The target is a bacterial tyrosine specific protein phosphatases domain-containing protein.

Target sequence: MKLVEPTDGIPINGIDVPRELYWVVSSPAPLAGMRYPQGDFPWPSLHAAGFSYVVSLHPGSYNPAPLELLFAEQLEDLFSGDPPADVNSERAKVERAVSAVLEAWRSGHGVVVHCVGGRGRTGTVLGCVLRELGFSAAEVIDFLDRVHKTRGKSGWPEAKWQSEFVDHWKTHA

Starting nanobody, numbered sequentially along the chain: QVQLVESGGGLVQPGRSLRLSCAASGYEYGINGMAWYRQAPGKQRELVASILGSRIIKYADSVKGRFTISRDNGKNTVYLQMNSLKPEDTAVYYCNVGYTAYWGQGTQVTVSS

Co-folded model of the target and the binder:
């Protein structure tokens, strides 16, 4: 299993790769992060690319058909760089999101994760998923940083808590 | 505040069937996974079956082919159809939302002659 470099992302009709959506792995099943879907987001194109499920870290009002909205919980935007206001609640939400992604992905289904920008919160959840898949913390943090720099952002993480959470993630056997 | 209510347990003879229900309330987004666990006296709680979304289903090896987990569309209710019940299925059955600390009170299933 190999990380998809942001410059090597598979094109998806009607979606800006990597600015709007970035691949994480393409095999054995698709895994991606993205920004919040705009009202005319081409869900059928995303489905045609092999994605079946959406994990939302910033719930909103959209119909992802033919994809299924698998999970939706509001994670705290850590744009300011501060840790979460309620660390225990935020940890639990991240853990549930990671479990939802892994359960779907390990069953052979393509999964896309989003928040607002597709960076801080999405990177935290995807980072922990990658830790569970056997990637080291250094490898994951460096990958997410490259992805978001290629997207025209200031890299990853947005807050120290995010990279520390990924670094200290305890994997399951 | 999330609340989970299990129902449908009882005393049955081996080979018979029961259907358990779990209704979740207080959960704003009802799309997260739900699961059934069971705990027999003196044993650890174990996963029986789980469902995530509409189609991502897992079963413990000991219940495969006999138990079926299902979910009511658009509602926070999950079911466990238990067929061909055996004495070793005797336990308190609990439901859980998305691998969280939220558990129901449990419903007793007793399979005995």

All structures and effects on binding described here come from computer prediction, not from laboratory measurement.

Q: The first step changes the binder's tyrosine 29 to phenylalanine, in CDR1. Is that a gain, a loss or neutral for predicted binding?

A: A loss. Tyr29 rests against the target's Pro59. Phenylalanine keeps the ring and drops the hydroxyl, which suggests the hydroxyl matters, but the variant cannot be placed reliably enough to show why.

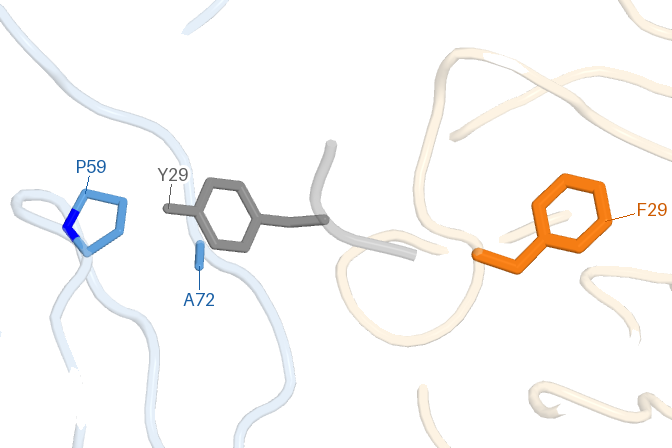
Tyrosine 29 to phenylalanine, overlaid on the parent pose near target Pro59 and Ala72, with the old side chain gray, the new orange and target residues blue. Each close-up shows one of several predicted models, with close polar atoms joined by dashes; the discussion ignores those that don't recur across predictions.

Q: Would changing leucine 52 and glycine 53 to asparagine, in CDR2, be preferred over the parent sequence?

A: No, the parent is predicted to bind better. Its Leu52 lies against the target's Leu70, Ala100 and Glu103, while Gly53 grazes the surface. The variant has no dependable pose. Polar amides may suit this partly greasy patch poorly, though either substitution could be responsible.

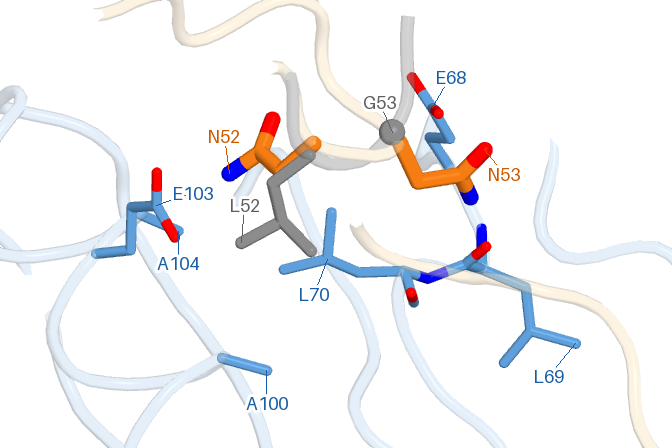
Leucine 52 and glycine 53 to asparagine, overlaid on the parent pose near target Glu68, Leu70 and Ala100.

Q: With only leucine 52 to isoleucine, is predicted binding stronger or weaker?

A: Weaker, and the binder's placement becomes uncertain. Isoleucine is just as hydrophobic but branches closer to the backbone, so the patch around target Leu70 seems to select for shape too.

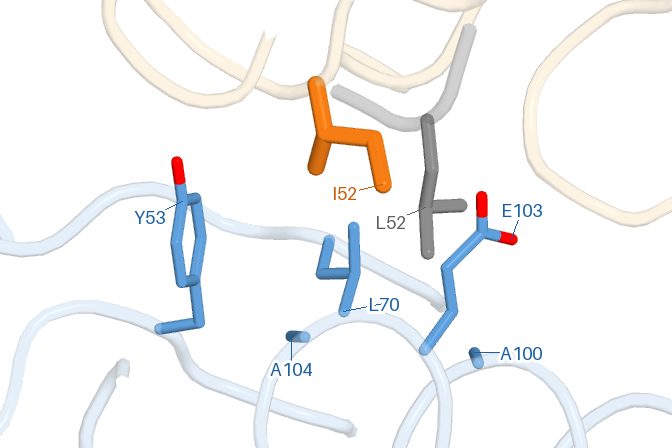
Leucine 52 to isoleucine, with target Leu70, Ala100 and Glu103.

Q: Could you say whether serine 50 to threonine in CDR2, with tyrosine 99 to phenylalanine in CDR3, is favourable?

A: Unfavourable, by prediction. The binder's Ser50 only brushes target Glu103, whereas its Tyr99 hydrogen bonds to that residue. Phenylalanine cannot make this bond, a plausible cost, but two substitutions and an unresolved pose leave the cause open.

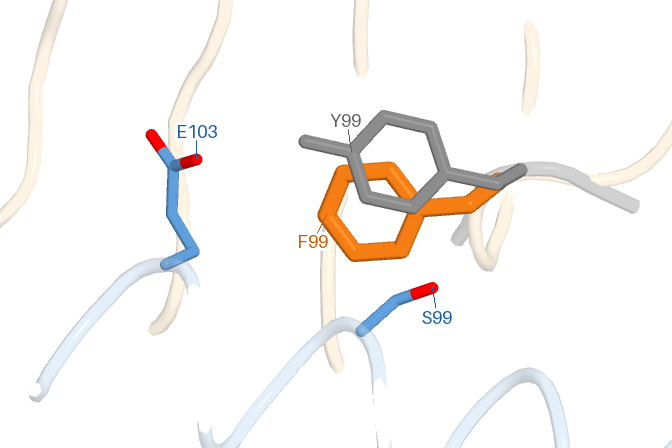
Tyrosine 99 to phenylalanine, with target Ser99 and Glu103.

Q: How would you label glycine 98 to asparagine with threonine 100 to aspartate, in CDR3: gain, loss or neutral?

A: A predicted gain, and both enter the parent sequence. Asn98 lightly touches the target's Phe71 and Arg96. Asp100 touches Arg96 less than threonine did, and binder Lys58 leaves target Glu103. These contacts hardly explain the gain, though a negative charge near arginine may help.

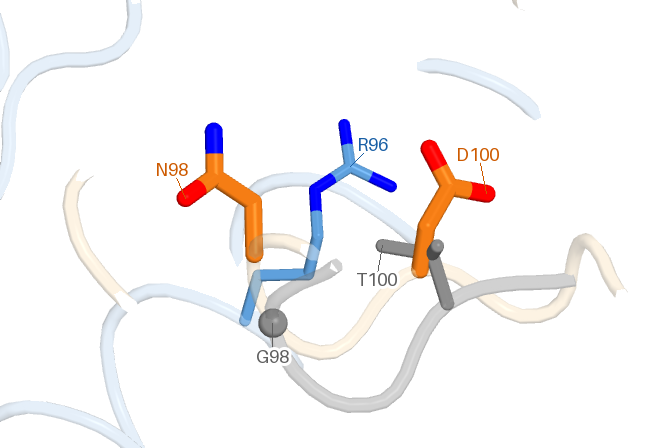
Glycine 98 to asparagine and threonine 100 to aspartate, with target Arg96.

Q: Would tyrosine 29 to leucine be preferred over this new parent sequence?

A: No, the parent is expected to bind far better. Its Tyr29 now spans the target's Pro59, Ala72, Glu73 and Gln74. The variant finds no clear pose, perhaps because leucine offers neither the broad ring nor the hydroxyl.

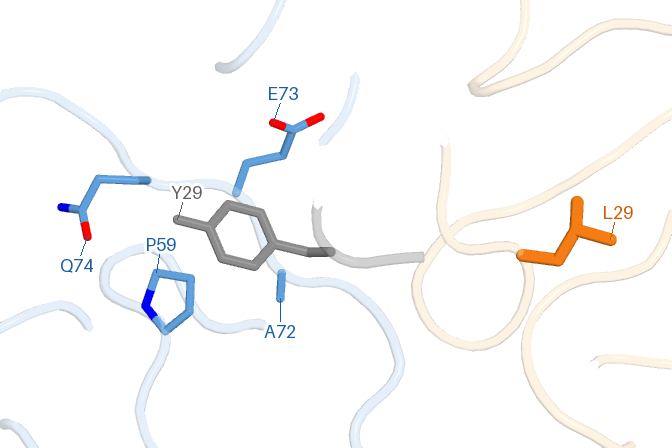
Tyrosine 29 to leucine, overlaid on the parent pose near target Pro59, Ala72, Glu73 and Gln74.

Q: Take leucine 52 to isoleucine, tyrosine 99 to leucine and aspartate 100 to phenylalanine together. Stronger or weaker?

A: Far weaker in the prediction, with no trustworthy placement. Ile52 has already fared poorly alone. In addition, Leu99 cannot hydrogen bond to target Glu103 as tyrosine does, and Phe100 removes the charge near target Arg96. All three may contribute.

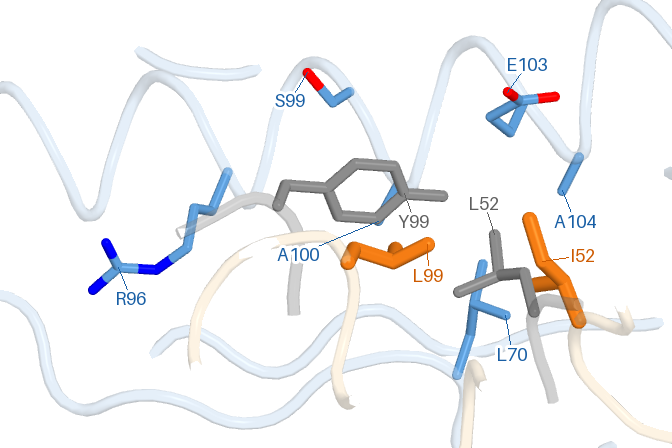
Tyrosine 99 to leucine and leucine 52 to isoleucine, with target Leu70, Arg96 and Glu103.

Q: May I ask whether leucine 52 to asparagine is favourable on its own?

A: No, it is predicted to be highly unfavourable. The pose is again uncertain. With binder Gly53 untouched, the loss belongs to position 52, and probably reflects a shorter, polar side chain facing the target's nonpolar Leu70 and Ala100.

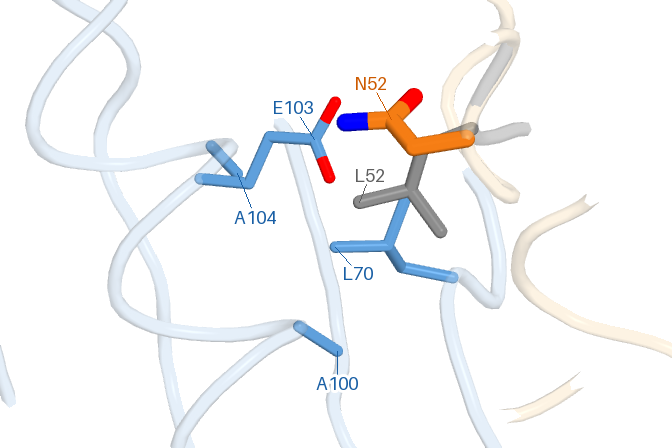
Leucine 52 to asparagine, overlaid on the parent pose near target Leu70, Ala100 and Glu103.

Q: Is glycine 33 to arginine, in CDR1, a gain, a loss or neutral?

A: A large predicted gain, and it is carried forward. Glycine makes no lasting contact, whereas the long, positive arginine reaches target Glu103 and forms a salt bridge. The surroundings adjust too: among other shifts, binder Asn32 gains a hydrogen bond to the backbone of target Ala72.

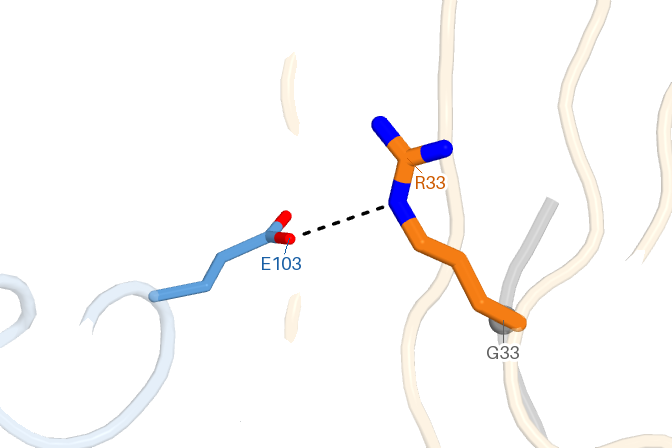
Glycine 33 to arginine, with target Glu103.

Q: Would glutamate 28 to isoleucine with glycine 30 to serine, both in CDR1, be preferred over the parent sequence?

A: No, predicted binding is about equal, so the parent stays. Position 28 has no stable contact either way, and Ser30 merely skims target Ala72. Side chains so little engaged probably have little to offer.

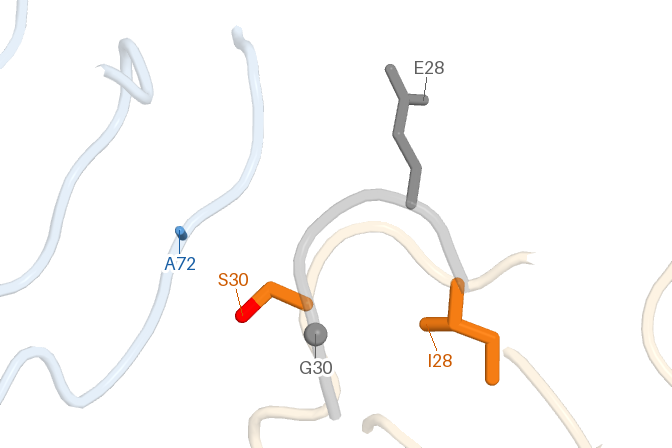
Glycine 30 to serine and glutamate 28 to isoleucine, with target Ala72.

Q: Which word fits asparagine 32 to valine, tyrosine 99 to phenylalanine and aspartate 100 to glycine: stronger or weaker?

A: Weaker, by a wide predicted margin. Val32 still meets the target's Leu70 and Phe71 but loses the bond to Ala72. Phe99 loses hydrogen bonds to target Glu103 and the backbone of target Ala100. Gly100 gives up the salt bridge that aspartate now makes with target Arg96. The remaining packing apparently cannot replace this set of polar links.

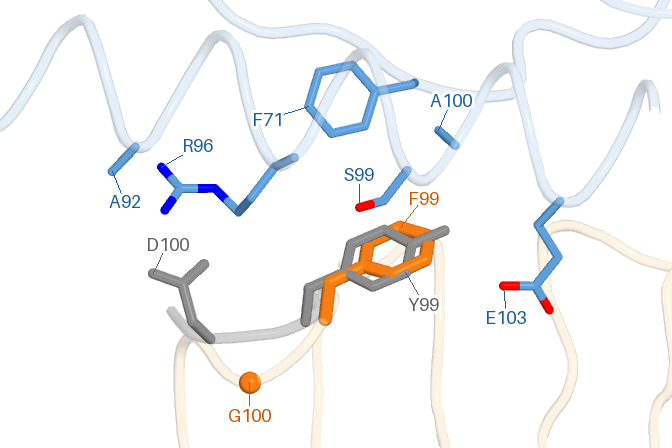
Tyrosine 99 to phenylalanine and aspartate 100 to glycine, with target Arg96, Ala100 and Glu103.

Q: Could you say whether glutamate 28 to isoleucine and glycine 30 to serine are favourable when joined by alanine 101 to leucine, in CDR3?

A: Yes, the prediction is favourable, and all three join the parent sequence. The first two were neutral as a pair, which points to Leu101. Like alanine, it sits against target Arg96, and its greater bulk may cover more of the arginine's hydrocarbon stem.

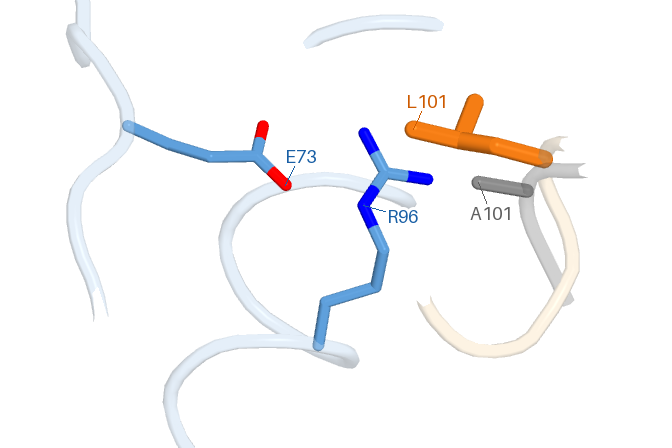
Alanine 101 to leucine, with target Glu73 and Arg96.

Q: Consider glycine 53 and serine 54 to phenylalanine, plus aspartate 100 to alanine. Gain, loss or neutral?

A: A large predicted loss, with no settled pose. The parent's Ser54 hydrogen bonds to target Glu68 through both backbone and side chain, and two bulky rings may crowd this part of CDR2. Alanine also cannot keep the salt bridge to target Arg96.

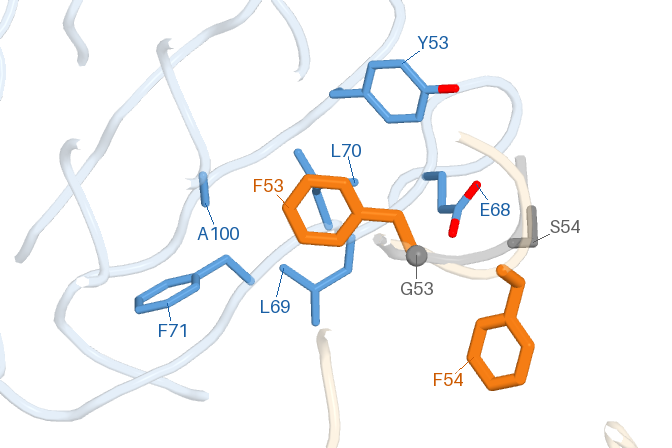
Glycine 53 and serine 54 to phenylalanine, overlaid on the parent pose near target Tyr53, Glu68 and Leu70.

Q: Would tyrosine 29 to leucine with aspartate 100 to glutamine be preferred over the parent sequence?

A: No, the parent is computed to bind better. Leu29 keeps contact with target Pro59, but neutral Gln100 lets go of target Arg96. The missing salt bridge is a likely cost, although Leu29 alone was harmful in an earlier parent.

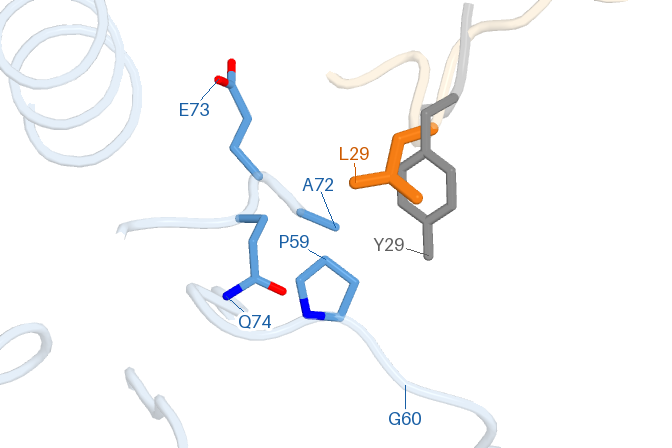
Tyrosine 29 to leucine, with target Pro59, Gly60 and Ala72.

Q: Is binding stronger or weaker with asparagine 32 to valine, tyrosine 99 to threonine and leucine 101 to tyrosine?

A: Far weaker, as modelled, and the complex is poorly defined. Valine lacks the amide for bonding to target Ala72, and threonine is probably too short to reach target Glu103. The effect of binder Tyr101 cannot be separated from these.

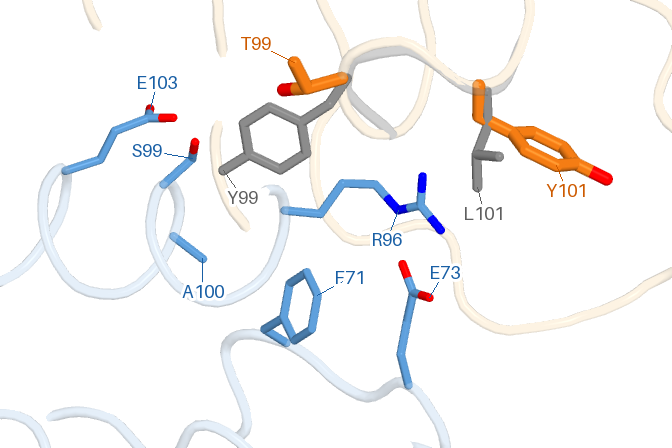
Tyrosine 99 to threonine and leucine 101 to tyrosine, overlaid on the parent pose near target Arg96, Ser99 and Glu103.

Q: Would you call arginine 33 to glutamate, with arginine 55 to asparagine in CDR2, favourable?

A: No, it is very unfavourable for predicted binding. Glu33 loses the salbridge partner Glu103 on the target, whose like charge may repel it. Asn55 keeps a hydrogen bond to target Tyr53 but loses arginine's salt bridge to target Glu68. The bridge from binder Asp100 to target Arg96 also disappears.

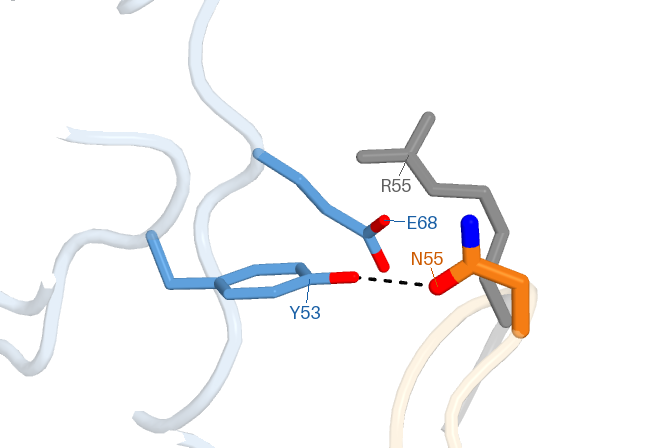
Arginine 55 to asparagine, with target Tyr53 and Glu68.

Q: How would you label asparagine 32 to methionine with tyrosine 99 to aspartate: gain, loss or neutral?

A: A large loss in the prediction, with no reliable placement. Methionine cannot copy asparagine's bond to target Ala72. Aspartate removes the ring that lies along the target's Arg96, Ser99 and Glu103, and may bring an unwelcome negative charge near that glutamate.

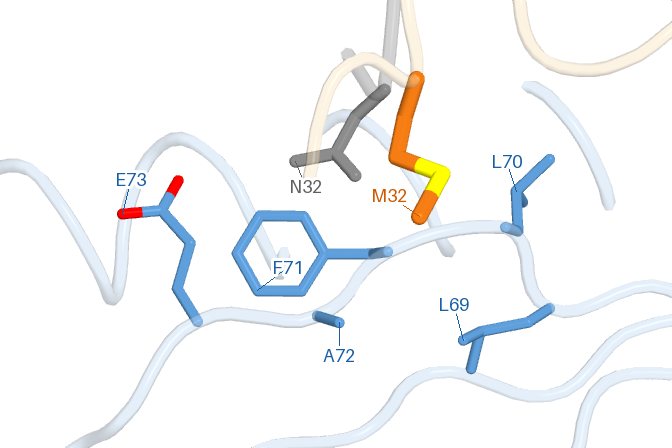
Asparagine 32 to methionine, with target Leu70, Phe71 and Ala72.

The best design overall carries Ile28, Ser30, Arg33, Asn98, Asp100 and Leu101, and is predicted to bind far better than the starting nanobody.

Its sequence: QVQLVESGGGLVQPGRSLRLSCAASGYIYSINRMAWYRQAPGKQRELVASILGSRIIKYADSVKGRFTISRDNGKNTVYLQMNSLKPEDTAVYYCNVNYDLYWGQGTQVTVSS

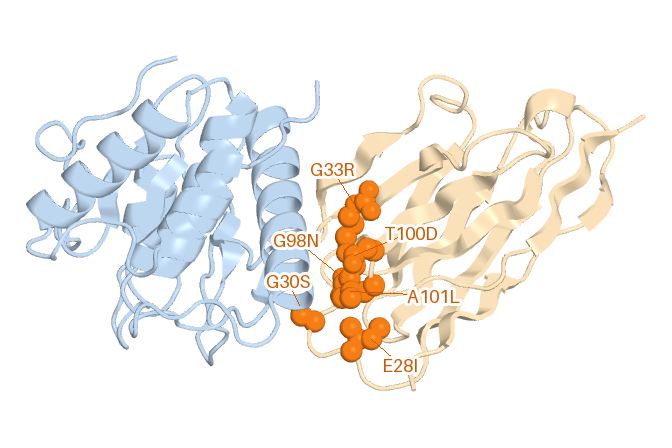
The final complex, with the target pale blue, the binder pale orange and side chains that differ from the start as orange spheres.

What does this target want from a binder? The predictions favour matched charges: binder Arg33 facing target Glu103, binder Arg55 facing target Glu68, and binder Asp100 facing target Arg96. Of these, only Arg33 has its benefit shown by a single substitution. They also favour leucine at binder position 52 against the target's Leu70 and Ala100, leucine at 101 against its Arg96, and tyrosine at 29 against its Pro59. The binder's Asn32, Ser54 and Tyr99 supply hydrogen bonds, though the evidence for keeping them comes from combined substitutions, while positions 28 and 30 appear tolerant.

The changes to avoid, by these predictions, are a polar or differently branched residue at binder position 52, phenylalanine or leucine at 29, and combinations that replace Tyr99, crowd positions 53 and 54, or remove the paired charges.